# Changing a nanobody's side chains against gluconokinase

The starting design was a 116-residue nanobody (VHH), modelled lying across a helix and neighbouring strands of gluconokinase. All structures and binding effects described here were computed, not measured.

Target sequence: MSKGKSFILMGVSSTGKTSVGTAVAQRLGIKLIDGDDLHPRANIIKMGEGHPLNDEDRAPWLERIRDAAFSLERKSEVGIIVCSALKKNTVI

Starting nanobody: EVQLVESGGGLVQAGGSLRLSCAASGSISGANLVGWYRQAPGKQRVVVASIDSGGSTHYSNSVKGRFTISRDNAKNTVYLQMNSLKPEDTAVYYCWLLFEDLTLYWGQGTQVTVSS

The two are predicted to dock like this:
Amino acid sequence: MSKGKSFILMGVSSTGKTSVGTAVAQRLGIKLIDGDDLHPRANIIKMGEGHPLNDEDRAPWLERIRDAAFSLERKSEVGIIVCSALKKNTVI
Amino acid sequence: EVQLVESGGGLVQAGGSLRLSCAASGSISGANLVGWYRQAPGKQRVVVASIDSGGSTHYSNSVKGRFTISRDNAKNTVYLQMNSLKPEDTAVYYCWLLFEDLTLYWGQGTQVTVSS
Repeated sequence: MSKGKSFILMGVSSTGKTSVGTAVAQRLGIKLIDGDDLHPRANIIKMGEGHPLNDEDRAPWLERIRDAAFSLERKSEVGIIVCSALKKNTVI
Repeated sequence: EVQLVESGGGLVQAGGSLRLSCAASGSISGANLVGWYRQAPGKQRVVVASIDSGGSTHYSNSVKGRFTISRDNAKNTVYLQMNSLKPEDTAVYYCWLLFEDLTLYWGQGTQVTVSS
């Protein structure tokens, strides 16, 4: 039984990523997981107040994303995990 | 815009082999995930094989051990080696490229027909 595979999309803007990810998943016949649904409660509150998350806030969220990817692997499924990740610092 | 052209399909006896090729009009080295899906009449699309930029592969349970995906970034070409073909493998096969920004390209498909 082959292992599953996930493609995790992290980006600067969340606009349209879930809709585009849904269309991609439907075209390919694979799963979509909205990684933004995996934030701990504290992060949801902080973002709702308009504050950016720091690295310490993101760590438990990224663990949940890794758990979702692991679940796909163990189920022998292919999926896209989309994340409306907070803005990364841009380095040119 | 990237265009994809599949080739190598055809009619083959059960137990036979085919090698599908997918030629891209642009670079495939930037695609994070590349693969093949197939669709038989009246059935849903199923990803049968994929390969990421690091060379890690995935196969559906129905084709594992029989199909091998590979990519040649220098030739901008994706391959699907299909061995031990069965009538249930009869379908139109489409290659696809998925970029990090979720841009997805796919080709017009190539018909594979496996007779008993």

Numbering is sequential along each chain, with no antibody scheme. The nanobody's CDR3 loop placed W96, L98, L102 and L104 on a largely hydrophobic target surface, formed by strand residues F7, L9 and V82 and helix residues V20, V24, R27 and L28. Framework residues Y37, R45 and W106 gathered around target R27. In CDR1, N32 and L33 lay against target F7, while CDR2 met target S2, K3 and K5.

Each variant was made from, and compared with, the best design so far, called the template.

## 1. L102->V

L102->V: predicted binding deteriorated sharply versus the template. In CDR3, L102 had nestled against target L9, V20 and V82, between the strands and the helix. With valine, the nanobody could not be placed reliably. Valine is also hydrophobic, but it is shorter and may not have spanned that gap.

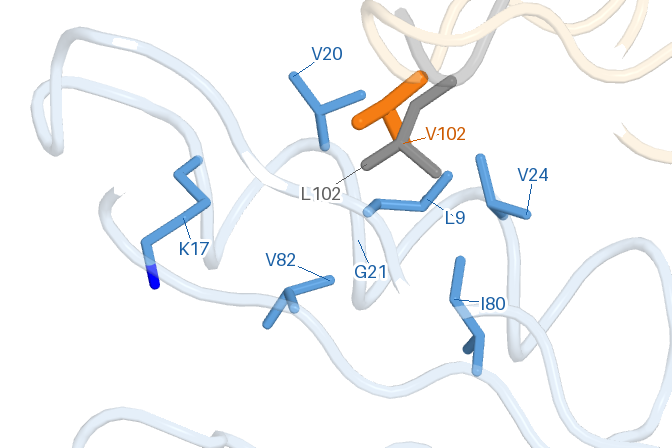
L102->V is shown with the old side chain in gray, the new one in orange and target residues, including L9, V20 and V82, in blue. The close-ups each come from a single predicted structure, whose polar contacts are dashed; the text goes by what most predictions agree on, which may be fewer bonds.

## 2. D52->W + L98->F

With D52->W + L98->F applied, modelled binding was greatly reduced. D52 in CDR2 had formed a salt bridge with target K5, and L98 in CDR3 had touched target F7 and V24. No dependable binding mode emerged. The lost charge pair or the added aromatic bulk could have been responsible.

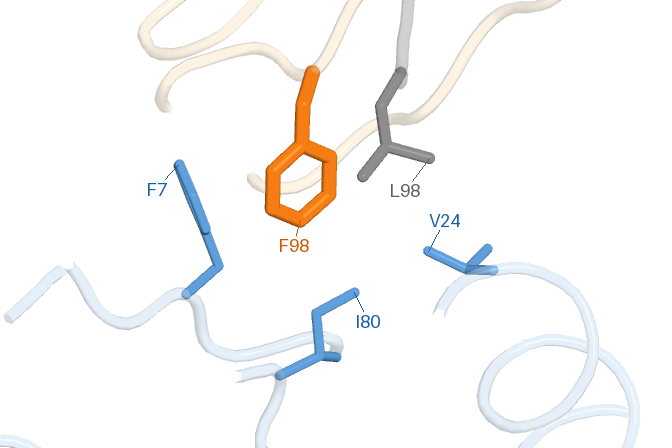
L98->F is shown beside target F7, V24 and I80.

## 3. H58->Q + E100->V

The computed effect of H58->Q + E100->V on binding was negative. H58 in CDR2 had hydrogen-bonded to the backbone of target K3 and touched target K5 and V78, whereas glutamine rested on target S6. In CDR3, valine replaced a glancing glutamate and met target M10 and K88. That packing may not have repaid the losses in CDR2.

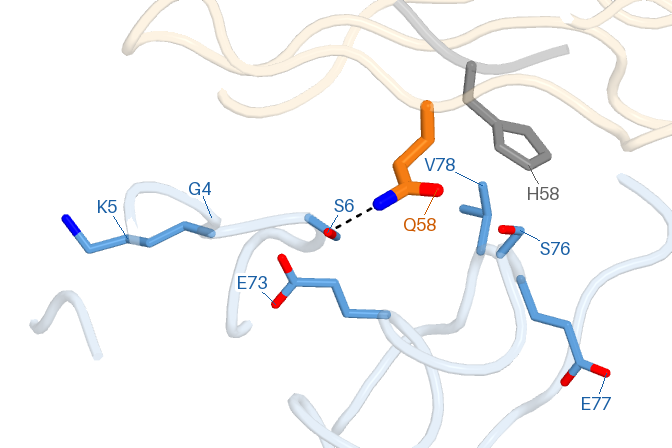
H58->Q is shown near target K5, S6 and V78.

## 4. L102->V + L104->F

Predicted affinity for the L102->V + L104->F variant went down steeply. L104 in CDR3 had lain along the target helix at V24, R27 and L28, but the variant gave no trustworthy complex. Since valine alone had already been very damaging, the effect of phenylalanine remained unclear.

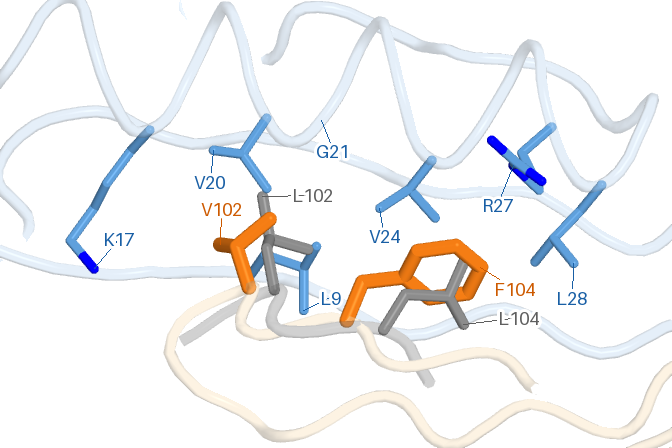
L102->V + L104->F is shown against target L9, V20, V24, R27 and L28.

## 5. L102->R

The takeaway for L102->R was that predicted binding deteriorated severely. The leucine's nonpolar contacts gave way to an uncertain placement. Arginine is long and charged, and burying it among target L9, V20 and V82 would probably be costly.

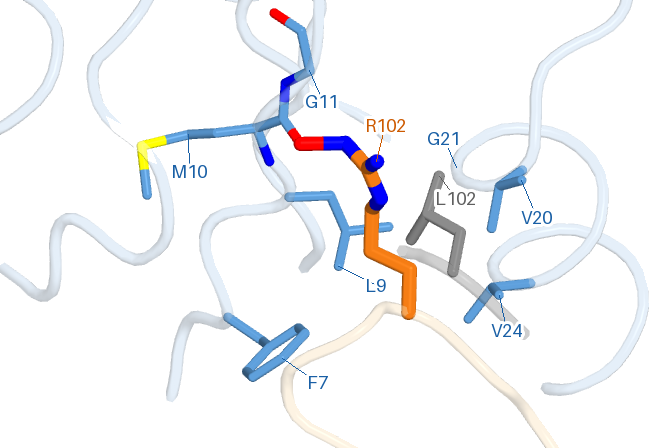
L102->R is shown among target F7, L9, V20 and V24.

## 6. Y59->N

Y59->N: predicted binding improved over the template. This CDR2 position hydrogen-bonded to target S2 through its backbone, so the bond survived the side-chain swap. Next door, nanobody H58 gained a hydrogen bond to the backbone of target S76, suggesting that the smaller residue let the loop settle differently. This variant became the template.

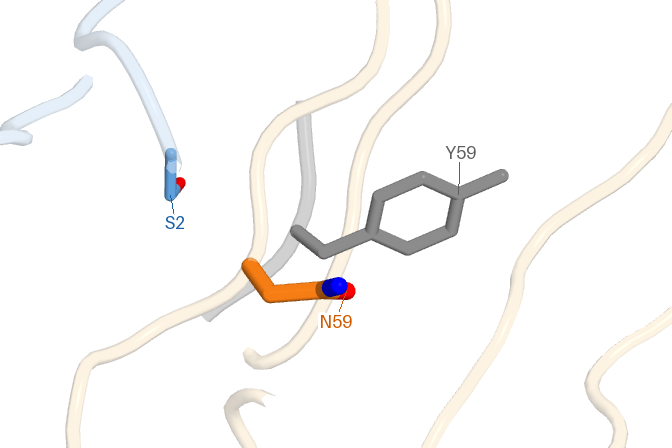
Y59->N is shown next to target S2.

## 7. L102->I

With L102->I applied, expected binding was much reduced. In the new template, L102 contacted target L9 and V20, while the isoleucine variant found no convincing fit. The two side chains match in size, but isoleucine branches nearer the backbone, as valine does. Shape therefore seemed to matter as well as hydrophobicity.

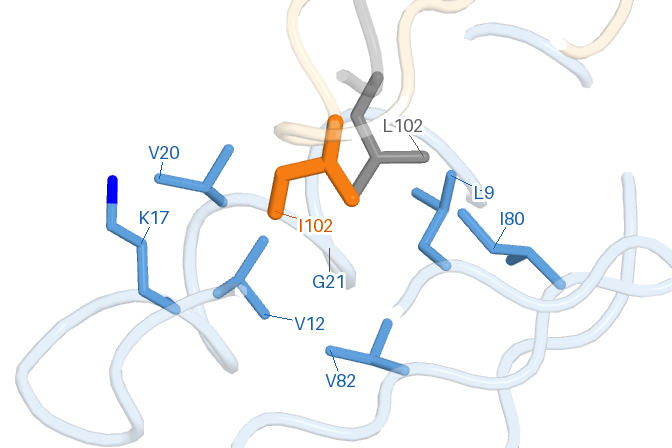
L102->I is shown with target L9, V12, V20 and V82.

## 8. L102->D + L104->F

The predicted effect of L102->D + L104->F on binding was strongly negative. Both leucines had touched the target helix, and without them the complex was poorly defined. Aspartate likely put a charge against target L9 and V20. Phenylalanine's own contribution again could not be separated.

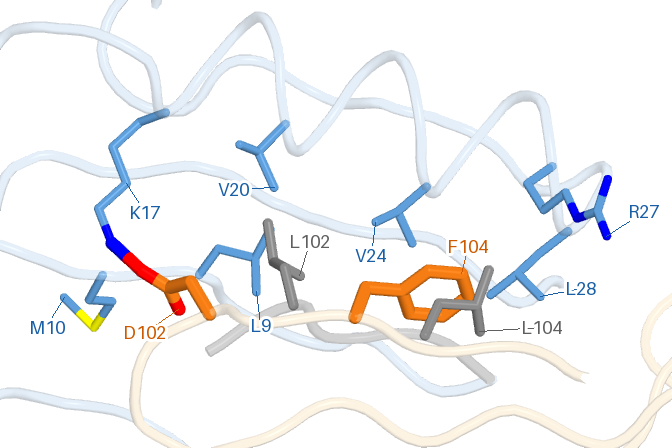
L102->D + L104->F is shown beside target L9, V20, V24 and L28.

## 9. D101->Y + L102->Q

Predicted affinity for the D101->Y + L102->Q variant fell far below the template's. D101 in CDR3 had made no consistent target contact, whereas L102 had sat on target L9 and V20. The new contacts could not be established. Polar glutamine was the likelier cause, though tyrosine might also have disturbed the loop.

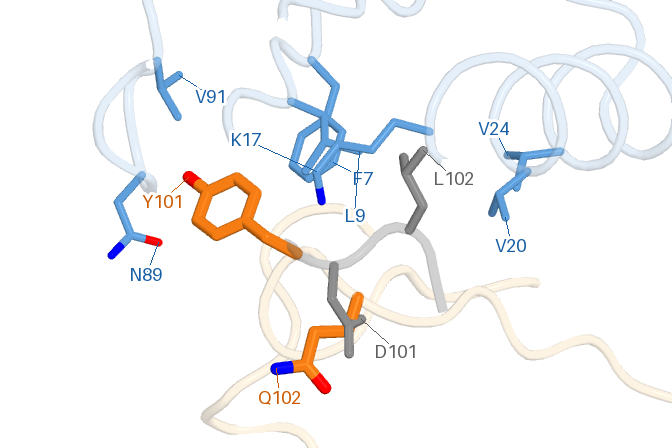
D101->Y + L102->Q is overlaid on the earlier design's pose, near target L9, V20, N89 and V91.

## 10. L104->P

For L104->P, the takeaway was weaker predicted binding. Leucine had covered target V24, R27 and L28, but proline reached only V24. The framework also lost packing, between Y37 and target R27 and between V47 and target L28. Proline's compact ring and restricted backbone apparently loosened the wider grip on the helix.

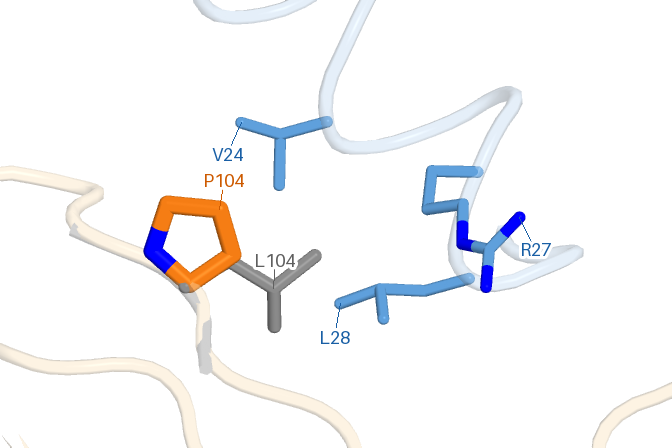
L104->P is shown facing target V24, R27 and L28.

## 11. S56->Y + N59->S

S56->Y + N59->S: predicted binding held roughly steady versus the template. In CDR2, tyrosine turned a marginal contact with target K5 into packing, while position 59 lost its hydrogen bond to target S2. Nanobody K64 traded contact with target S2 for a hydrogen bond to target S76. Gains and losses may have cancelled, and the template was kept.

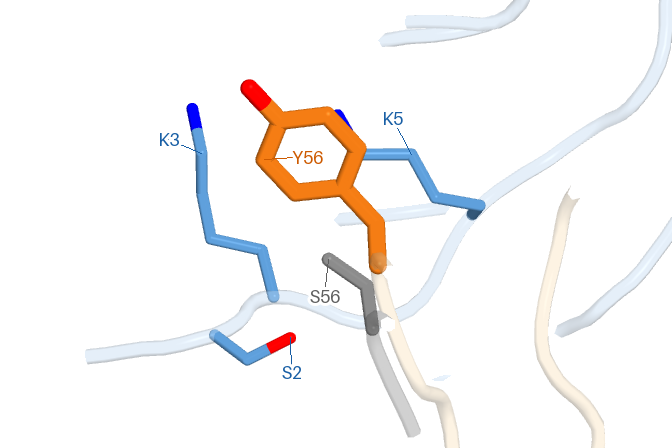
S56->Y is shown near target S2, K3 and K5.

## 12. H58->D

With H58->D applied, computed binding was reduced. Histidine had touched target G4 and V78 and hydrogen-bonded to the backbone of target S76. Aspartate instead bonded to target S2 and lay against target G4 and K5. A negative charge near a lysine can look attractive, but the histidine ring seemed to suit this site better.

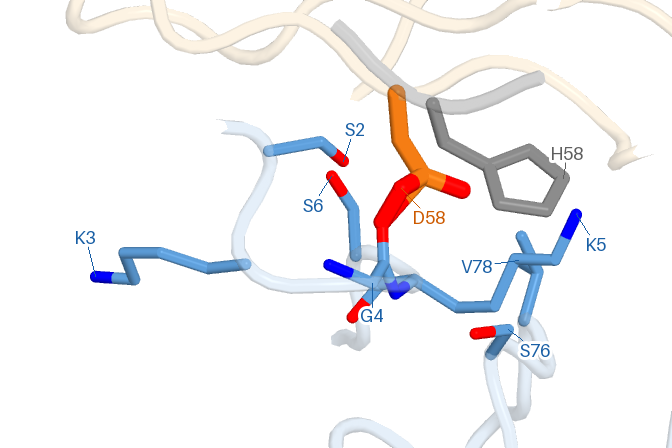
H58->D is shown among target S2, G4, K5, S76 and V78.

## 13. T57->D + W96->S

The modelled effect of T57->D + W96->S on binding was heavily negative. Position 57 in CDR2 only grazed target K3 and K5, before and after. W96 had pressed on target L28, which serine scarcely reached, and nanobody Y37 lost its hydrogen bond and packing with target R27. Despite some new contacts elsewhere, removing the large ring probably undermined the interface, although this change was not tested alone.

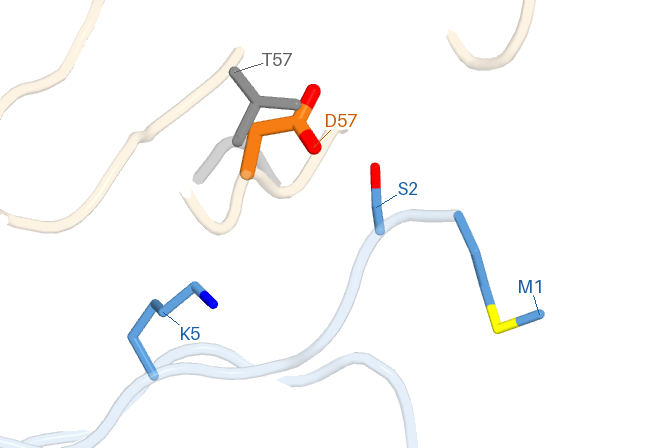
T57->D is shown beside target M1, S2 and K5.

## 14. S56->G + L104->R

Predicted affinity for the S56->G + L104->R variant dropped sharply. S56 had only brushed target K5, while L104 had lain firmly on the helix. No reliable arrangement was found. Arginine may have been disfavored both by hydrophobic target V24 and L28 and by the like charge of target R27.

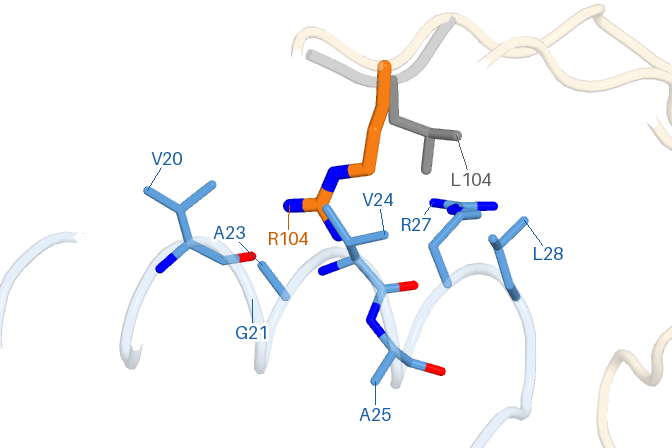
L104->R is overlaid on the earlier design's pose, beside target V24, R27 and L28.

## 15. L104->S

The takeaway for L104->S was a large loss of predicted binding. With serine in place of the leucine that had covered target V24, R27 and L28, the nanobody's position became uncertain. This single change suggested that a small polar group could not supply the packing needed there.

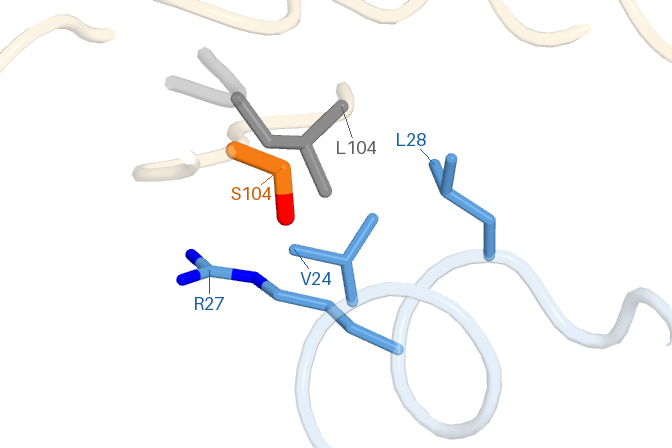
L104->S is shown against target V24, R27 and L28.

## 16. E100->P + L104->G

E100->P + L104->G: computed binding deteriorated greatly versus the template. There, E100 had hydrogen-bonded to target N89 and L104 had rested on the helix, but the variant yielded no credible complex. Glycine removed a packing side chain and proline a polar one, and either could have reshaped CDR3.

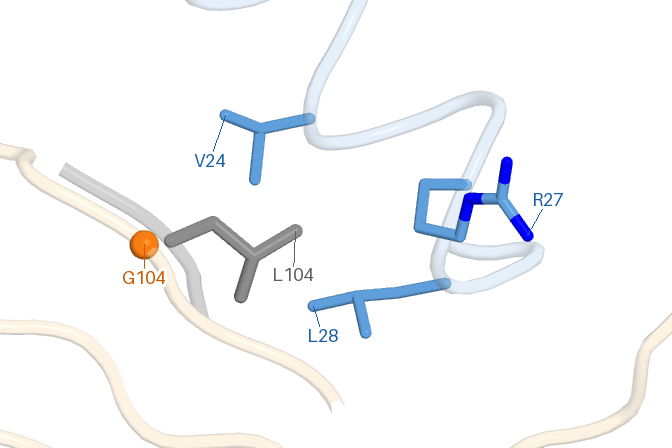
L104->G is overlaid on the earlier design's pose, near target V24, R27 and L28.

## 17. D52->P + L102->I

With D52->P + L102->I applied, predicted binding was severely reduced. The salt bridge from D52 to target K5 was no longer possible, and no clear fit replaced that of L102 on target L9 and V20. Isoleucine alone had caused a large loss, so proline's share was unknown.

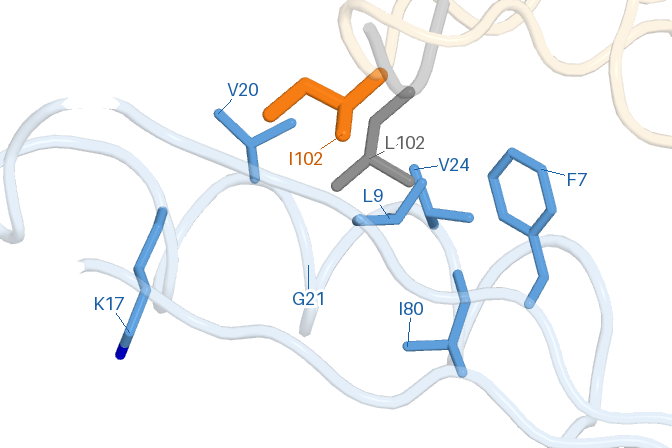
L102->I is shown among target F7, L9, V20 and V24.

## 18. N32->R + L33->F

The predicted effect of N32->R + L33->F on binding was strongly positive. In the template's CDR1, N32 had touched target F7, while L33 only skimmed target V78. Now arginine lay against target L9, and phenylalanine against both F7 and L9. The larger side chains plausibly covered this hydrophobic strand more fully, though neither could be credited alone.

Elsewhere, nanobody S50 gained contact with target F7, and nanobody R45 hydrogen-bonded to the backbone of target Q26. Nanobody H58 left target S76 and V78 and regained its bond to the backbone of target K3. Both changes were kept.

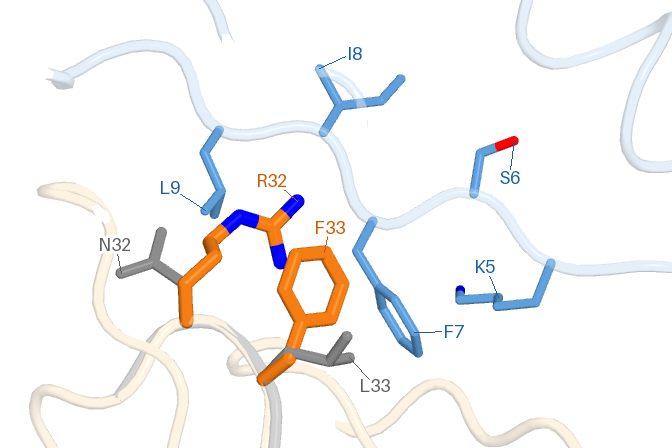
N32->R + L33->F is shown along target K5 to L9, with the old nanobody overlaid on the new pose.

## The final design

The best design carried N32->R + L33->F + Y59->N. Its predicted binding was far better than the starting design's, and its interface was modelled with confidence.

Final nanobody: EVQLVESGGGLVQAGGSLRLSCAASGSISGARFVGWYRQAPGKQRVVVASIDSGGSTHNSNSVKGRFTISRDNAKNTVYLQMNSLKPEDTAVYYCWLLFEDLTLYWGQGTQVTVSS

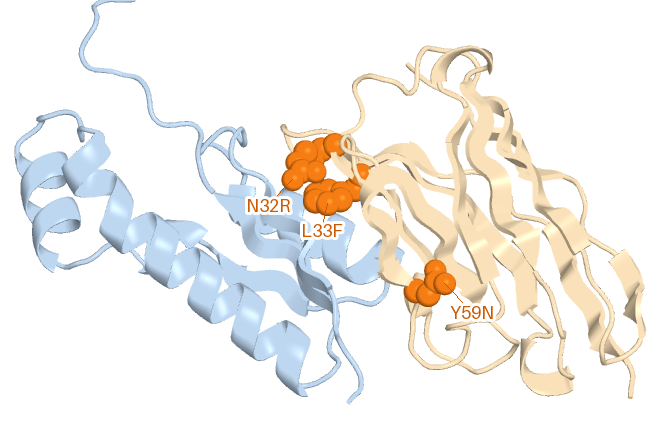
The whole final complex is shown with the target in pale blue, the nanobody in pale orange and the changed side chains as orange spheres.

## What this target wants from a binder

The predictions favor a closely fitted hydrophobic core in CDR3. In the final model, nanobody L102 sat among target V12, V20, G21, V24 and V82, and nanobody L104 covered target V24, R27 and L28. Leucine was preferred at both, since every variant replacing either fared worse. A large ring at nanobody position 96, against target F7 and L28, also appears worth keeping.

Beside that core, the predictions favor fuller coverage of target F7 and L9, supplied here by the long R32 and aromatic F33 together. At the polar edge, they favor histidine at nanobody position 58, bonding to target backbone, and asparagine over tyrosine at 59. Framework Y37, R45 and W106 surrounded target R27, but were never varied.

The changes to avoid are charge or branching near the backbone at nanobody position 102, proline or a small polar residue at 104, and aspartate at 58. On this surface, even swapping L102 for isoleucine carried a large predicted cost.